User: Which surface of Paramecium tubulin-specific chaperone A does this antibody Fv cover?
Target: MAEAPLEKKIKVLMAASKRIQKEYLAYKNEIQLFENAIQGIEDNEENALKLKKQNELLVESKSMLPNTFQRLEEINQKLIDQVVELGMMNEELTEQAQQCIDQTQLFLNQINPAMI
Starting Fv: VH: EVQLQESGPSLVKPSQTLSLTCSVTGDSITRGYSSWIRKFPGNKLEYMGYISSKGSTNYHPSLKSRISITRDTSKNQYYLQLNSVTTEDTATYYCARRMGLYWGQGTSVTVSS VL: DIVLTQSPATLSVTPGDSVSLSCRASQSVIVFFHWYQQKSHESPRLLIKYASIRLSGIPSRFSGSGSGTDFTLSINSVETEDFGMYFCQQFRGGQYTFGGGTKLEIK

Predicted starting complex, target first:
Amino acid sequence: MAEAPLEKKIKVLMAASKRIQKEYLAYKNEIQLFENAIQGIEDNEENALKLKKQNELLVESKSMLPNTFQRLEEINQKLIDQVVELGMMNEELTEQAQQCIDQTQLFLNQINPAMI
Amino acid sequence: EVQLQESGPSLVKPSQTLSLTCSVTGDSITRGYSSWIRKFPGNKLEYMGYISSKGSTNYHPSLKSRISITRDTSKNQYYLQLNSVTTEDTATYYCARRMGLYWGQGTSVTVSS
Amino acid sequence: DIVLTQSPATLSVTPGDSVSLSCRASQSVIVFFHWYQQKSHESPRLLIKYASIRLSGIPSRFSGSGSGTDFTLSINSVETEDFGMYFCQQFRGGQYTFGGGTKLEIK
Repeated sequence: MAEAPLEKKIKVLMAASKRIQKEYLAYKNEIQLFENAIQGIEDNEENALKLKKQNELLVESKSMLPNTFQRLEEINQKLIDQVVELGMMNEELTEQAQQCIDQTQLFLNQINPAMI
Repeated sequence: EVQLQESGPSLVKPSQTLSLTCSVTGDSITRGYSSWIRKFPGNKLEYMGYISSKGSTNYHPSLKSRISITRDTSKNQYYLQLNSVTTEDTATYYCARRMGLYWGQGTSVTVSS
Repeated sequence: DIVLTQSPATLSVTPGDSVSLSCRASQSVIVFFHWYQQKSHESPRLLIKYASIRLSGIPSRFSGSGSGTDFTLSINSVETEDFGMYFCQQFRGGQYTFGGGTKLEIK
């Protein structure tokens, strides 16, 4: 039987939440790698262009954190709204979605820039 | 019209096994969760566990060592087995489905010598 | 494990009064939060799903509100058929739990 459109959307949102969380962590790791690399470069005229390029990459990576946070918030809210719309009709999917929502909210709370 | 009806003994001796049946009409137990819930003499409800549409089970941690929920899809029935009962298991037992949308009438079970 | 604490344990009112029943969770509950009514000699009945959505056939004098750890069931102008027990319920991590209940009784 074909999966209902609402159930498909819920599964897509759960997958999106997990992917975005991985993206956030990847940016955090990337930032650390660029910071370590910059620290390892002697600050002199021979390295000036190299340092400038590495700092530009660092700034670009840092700028992705607020965007990724906001997108994760939006995805989690959409997931909540869709589970409520699903109602009492698919307990297995509702249980899976609630676990995803709870885990995502915990992740958001831990990374919330306002809380740092 | 979905209907649930519990059946089984009203009196069980301590250390014995309590066995109850939930007979379901108007809906297939292969769709949705099938649950057991009990109400103690102090008006406290305890969710005992469920069997899923695919037959997997989930039990309250305090009961996990002595509870079993099973089903027979050909009869559209599901069952509670609670081993090694004590007087603290005296309660009204309910079957419930679809996340508490449908409930049986309940059956009173007393555990006494 | 999430503990649901309902207060008050007993609420004595005269028909026509408006009342609020409280349910507090030991941890945040985001989606799966329900209210049930159980009258004497009856099975529990689902009143409110997902904190605020009344089921079909439930009178409009019942409403639910709240989020996170604090949830409220409100009954605007209690009627004689409303006396009985009220339970909150949550689901998280495969665990369904009920609050201890509030008894709504005639003063």

Advisor: It covers two helical stretches and the loop between them, combining a hydrophobic patch (Ile80, Val84, Met88) with acidic Glu91, Glu92, Glu95 and Asp102 and polar Gln98. Antibody residues are marked HC (heavy chain) or LC (light chain), numbered sequentially along each; unmarked residues are the target's. All structures and outcomes here are computed, not measured.

User: Does HC Gly32Leu + HC Tyr33Ile weaken binding?

Advisor: Yes, it is predicted to, severely. In CDR-H1, HC Gly32 only grazes Glu91, but HC Tyr33 packs against Glu91 and Glu92 and hydrogen-bonds to Glu95, which isoleucine's side chain cannot do. No reliable complex emerges, and either swap could be responsible. The starting design remains the baseline.

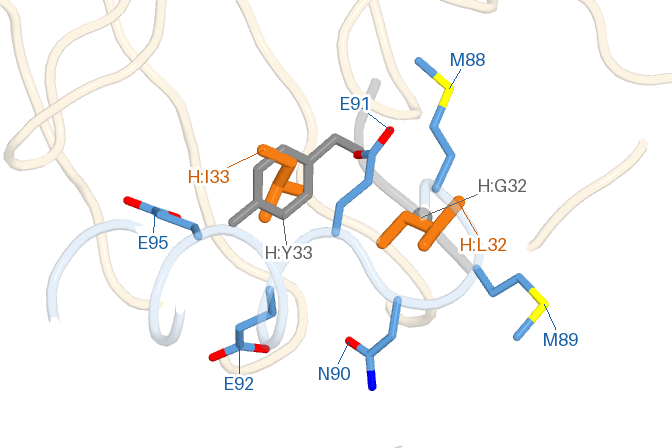
HC Gly32Leu + HC Tyr33Ile near Glu91, Glu92 and Glu95, with old side chains gray, new ones orange and target residues blue. These views use one predicted model apiece and draw its polar contacts as dashes; a bond that most other predictions lack is treated as absent in the text.

User: Would HC Ser53Phe + LC Phe91Ile bind more weakly than the baseline, or more strongly?

Advisor: More weakly, the prediction says. HC Ser53 in CDR-H2 hydrogen-bonds to Glu92, and LC Phe91 in CDR-L3 lies against Glu95 and Gln98. Losing the hydroxyl or the ring could matter, but the pose is too uncertain to tell.

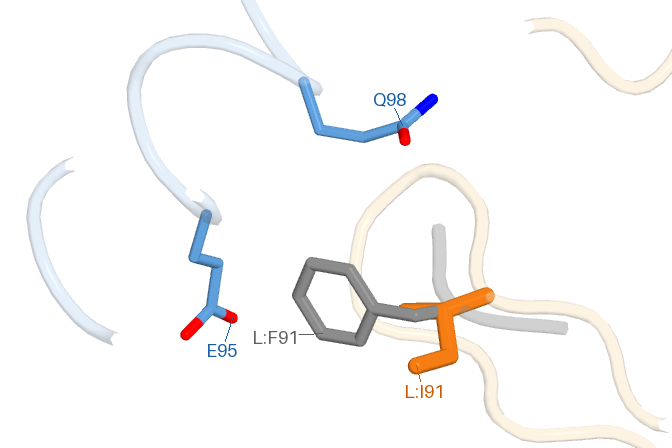
LC Phe91Ile beside Glu95 and Gln98.

User: Would one anticipate poorer binding from HC Arg31Thr + LC Phe32Ile?

Advisor: No, better binding is anticipated, and this becomes the baseline. HC 31 has no lasting target contact either way. In CDR-L1, LC Ile32 keeps the packing on Thr94 and Gln98 and adds a backbone hydrogen bond to Gln98. LC Tyr50 also reaches Met88, and LC Tyr96 bonds to Glu95. Neither swap can be credited alone.

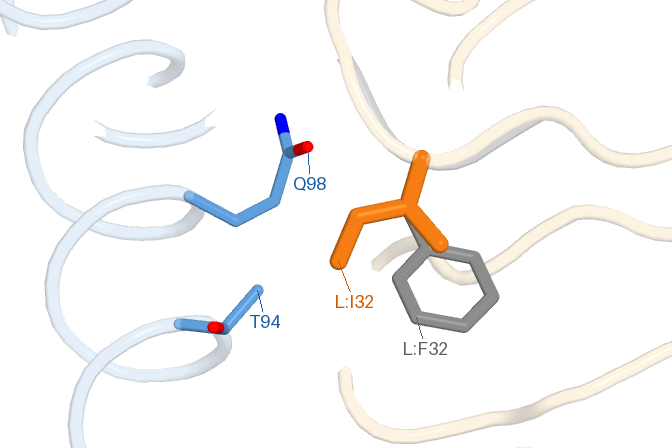
LC Phe32Ile beside Thr94 and Gln98.

User: Is it true that LC Ile30His leaves binding unaffected?

Advisor: Yes, essentially, in the model. This CDR-L1 position still touches Ile101 and Gln105 but exchanges packing on Ile80 for a hydrogen bond to Asp102, plausibly an even trade. The baseline stays.

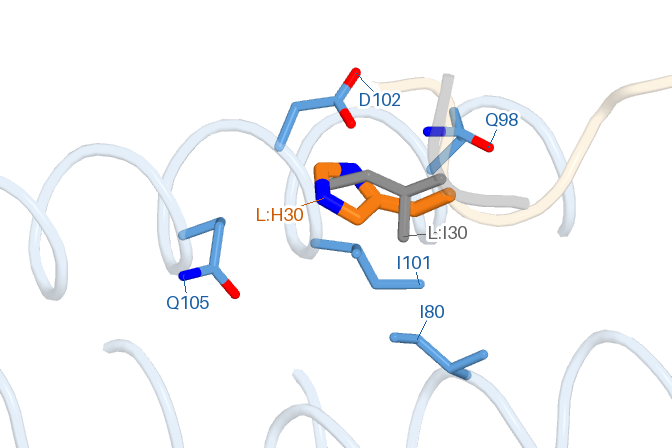
LC Ile30His among Ile80, Ile101, Asp102 and Gln105.

User: Does HC Tyr33Lys + LC Arg92Tyr weaken binding?

Advisor: Yes, as predicted. HC Lys33 makes a salt bridge with Glu95, but LC Tyr92 merely packs on Asp102, where arginine formed one. HC Tyr50 also loses its hydrogen bond to Glu95. The new charge pair may not repay those losses.

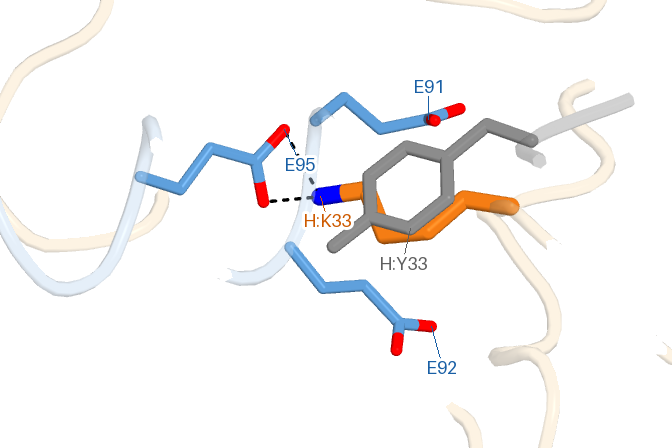
HC Tyr33Lys beside Glu91, Glu92 and Glu95.

User: Would LC Ile32Asn + LC Arg92Tyr bind more weakly or more strongly?

Advisor: Much more weakly, most likely, with no dependable pose computed. The charge facing Asp102 is again removed, and a polar amide replaces the hydrophobic group against Thr94 and Gln98. Both may contribute.

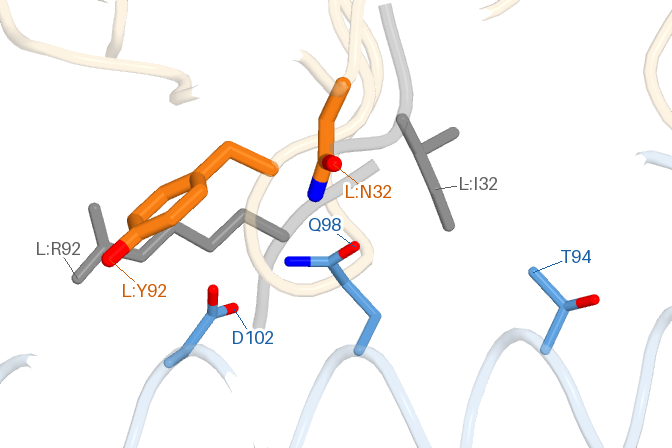
LC Ile32Asn + LC Arg92Tyr near Thr94, Gln98 and Asp102.

User: Should we expect HC Gly100Leu + LC Phe91His to bind less well?

Advisor: No, stronger binding is expected, and both swaps enter the baseline. LC His91 still packs on Glu95, now hydrogen-bonds to it, and makes a backbone bond to Gln98, although LC Ile32 loses its own. A polar ring plausibly suits these polar neighbors. HC 100, in CDR-H3, makes no persistent contact before or after, but could contribute by shaping the loop.

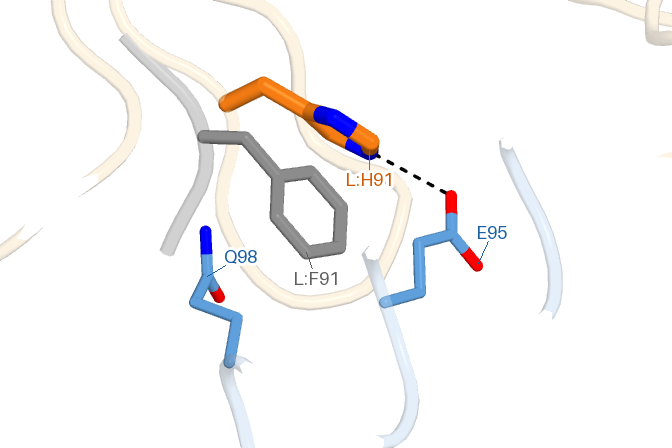
LC Phe91His beside Glu95 and Gln98.

User: Is binding unaffected by HC Met99Trp?

Advisor: No, predicted binding drops. HC Met99 in CDR-H3 packs against Met88, Glu91 and Thr94. Tryptophan keeps those contacts and adds Glu95, but loses the backbone hydrogen bond to Glu91, while HC Arg98 stops packing on Met89. The rigid, bulky ring probably displaces the loop.

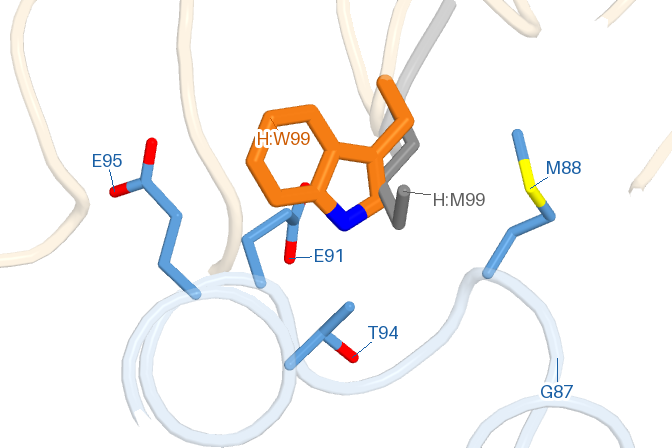
HC Met99Trp among Met88, Glu91, Thr94 and Glu95.

User: Does LC Gly94Leu weaken binding?

Advisor: No, modelled binding looks unchanged, so the baseline stands. Leucine in CDR-L3 packs on Glu95, which glycine hardly reaches. Meanwhile HC Tyr33 loses its hydrogen bond to Glu95 and HC Lys54 its salt bridge with Glu92, perhaps cancelling the gain.

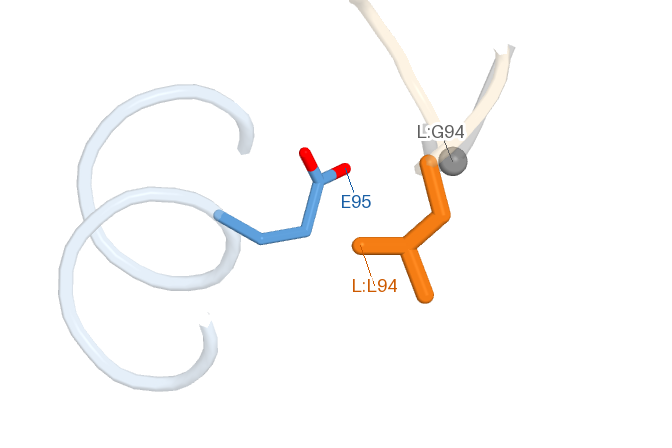
LC Gly94Leu beside Glu95.

User: Would HC Tyr33Ile + HC Met99Arg be weaker or stronger?

Advisor: Far weaker, by prediction, with no credible pose. Arginine might seem suited to Glu91, but it also puts a charge where methionine packs against Met88. HC Tyr33Ile again removes a polar ring from the glutamates, so the cause is unresolved.

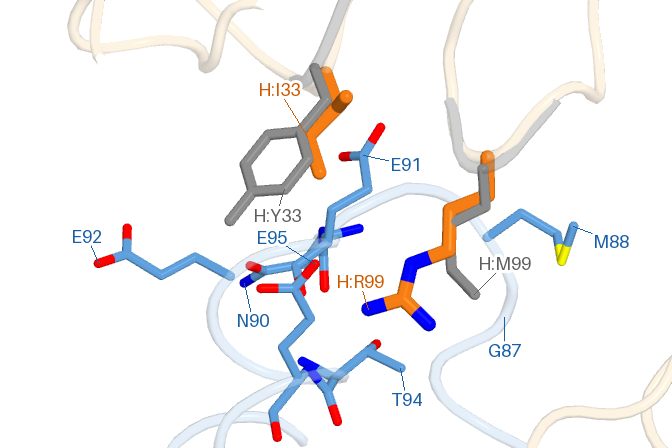
HC Tyr33Ile + HC Met99Arg laid onto the baseline's pose, near Met88, Glu91, Thr94 and Glu95.

User: Would one anticipate poorer binding from HC Tyr33His?

Advisor: No, comparable binding is anticipated, and tyrosine stays. Histidine preserves the packing on Glu91 and Glu95, the backbone bond to Glu91 and the hydrogen bond to Glu95. Either polar ring appears to serve.

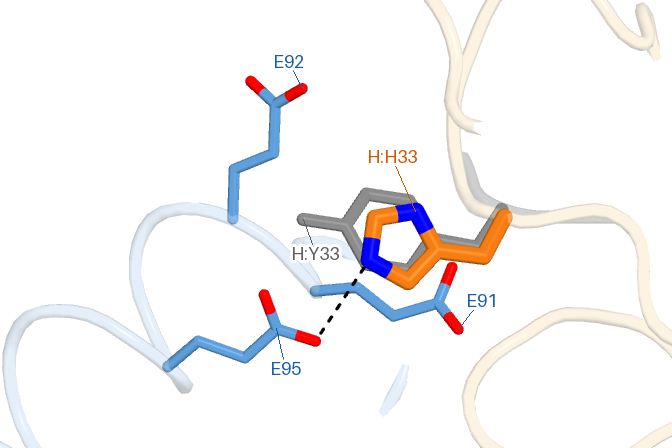
HC Tyr33His beside Glu91, Glu92 and Glu95.

User: Is it true that HC Tyr102Glu + LC Ile30Lys leaves binding unaffected?

Advisor: No, computed binding falls sharply. LC Lys30 keeps Ile101 and Gln105 but loses Ile80 and Asp102, forming no salt bridge. HC Tyr102 in CDR-H3 only brushes Met89, and glutamate makes no stable contact. These changes hardly explain so large a fall; added negative charge near an acidic surface may contribute.

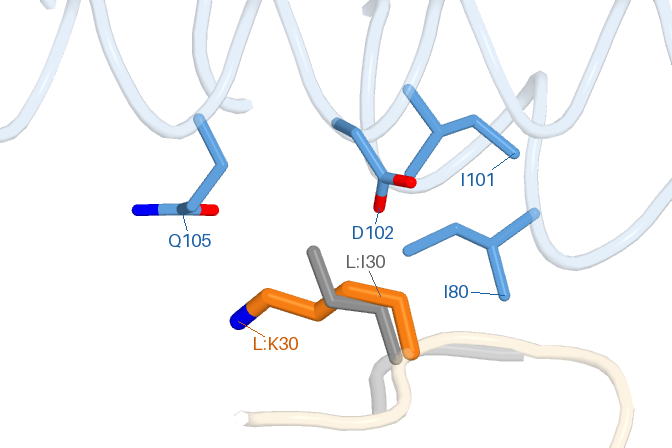
LC Ile30Lys near Ile80, Ile101, Asp102 and Gln105.

User: Does LC Tyr50Leu weaken binding?

Advisor: Yes, drastically, in the prediction, and no trustworthy pose remains. LC Tyr50 in CDR-L2 rests on Val84 and Gly87 and hydrogen-bonds to the Gly87 backbone. Leucine offers neither the flat ring nor the hydroxyl, suggesting that this lone swap removes an anchor.

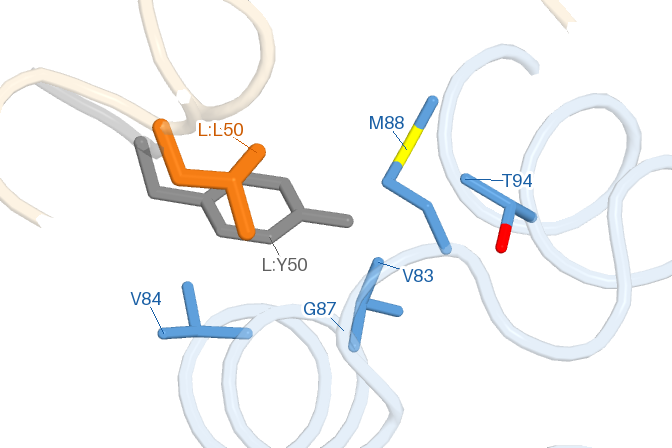
LC Tyr50Leu near Val84, Gly87 and Met88.

User: Would HC Tyr33Phe + HC Leu101Phe bind more weakly or more strongly?

Advisor: Weaker binding is predicted. HC Phe101 in CDR-H3 packs on Met88 and Met89, which leucine scarcely touches, but HC Phe33 lacks the hydroxyl and loses Glu95 entirely. That loss may matter, though the hydrogen bond alone disappears with LC Gly94Leu at no net cost, and the larger HC 101 could also be responsible.

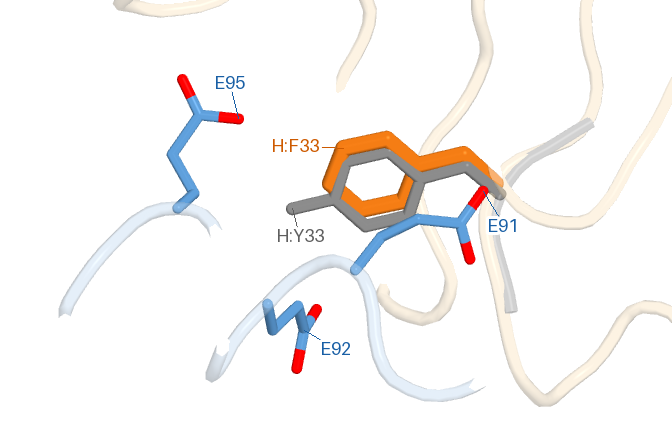
HC Tyr33Phe beside Glu91, Glu92 and Glu95.

User: Should we expect LC Ile32Phe to bind less well?

Advisor: No, better binding is expected, making this the baseline. The restored phenylalanine keeps Gln98 and trades Thr94 for hydrophobic Val83, while LC His91 gains a hydrogen bond to Gln98. LC Ile30 loses Ile101 and Gln105. The earlier gain may therefore have come from HC Arg31Thr, or the ring may fit better alongside the later swaps.

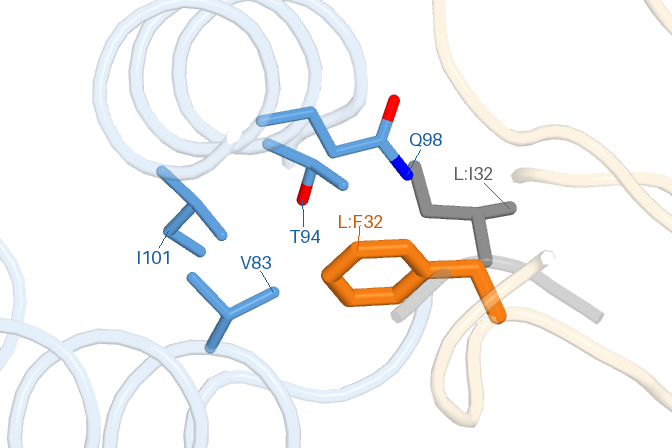
LC Ile32Phe among Val83, Thr94, Gln98 and Ile101.

User: Which design is best overall?

Advisor: This baseline, which carries HC Arg31Thr + HC Gly100Leu + LC Phe91His. It has a confidently modelled interface and is predicted to bind far better than the starting design.
Final Fv: VH: EVQLQESGPSLVKPSQTLSLTCSVTGDSITTGYSSWIRKFPGNKLEYMGYISSKGSTNYHPSLKSRISITRDTSKNQYYLQLNSVTTEDTATYYCARRMLLYWGQGTSVTVSS VL: DIVLTQSPATLSVTPGDSVSLSCRASQSVIVFFHWYQQKSHESPRLLIKYASIRLSGIPSRFSGSGSGTDFTLSINSVETEDFGMYFCQQHRGGQYTFGGGTKLEIK

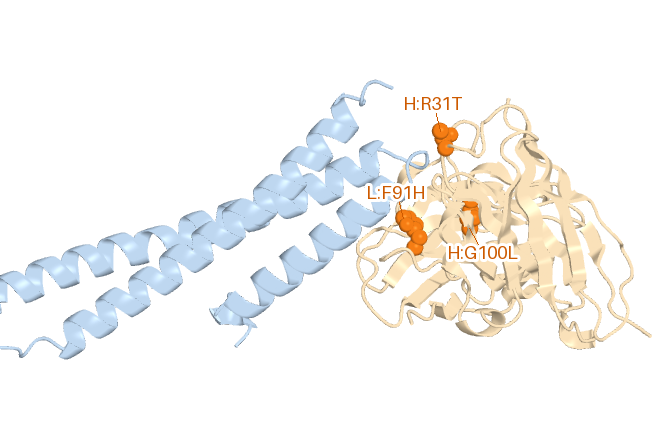
The final complex, with the target pale blue, the binder pale orange and side chains that differ from the start as orange spheres.

User: What does this target want from a binder?

Advisor: The predictions favor aromatic and flexible nonpolar groups on the hydrophobic patch: LC Tyr50 at Val84 and Gly87, LC Phe32 at Val83, and HC Met99 between Met88 and Thr94. Single swaps support all three.

On the polar side, they favor tyrosine or histidine at HC 33 against Glu91 and Glu95. With less direct evidence, they favor LC His91 at Gln98 and the positive charge of LC Arg92 at Asp102. LC 30 tolerates histidine, and LC 94 leucine.

They disfavor leucine at LC 50 and tryptophan at HC 99. Nonpolar residues at HC 33, tyrosine at LC 92 and the newly introduced charges also fare poorly, though only paired swaps test them. Added packing or a new salt bridge does not by itself ensure better predicted binding.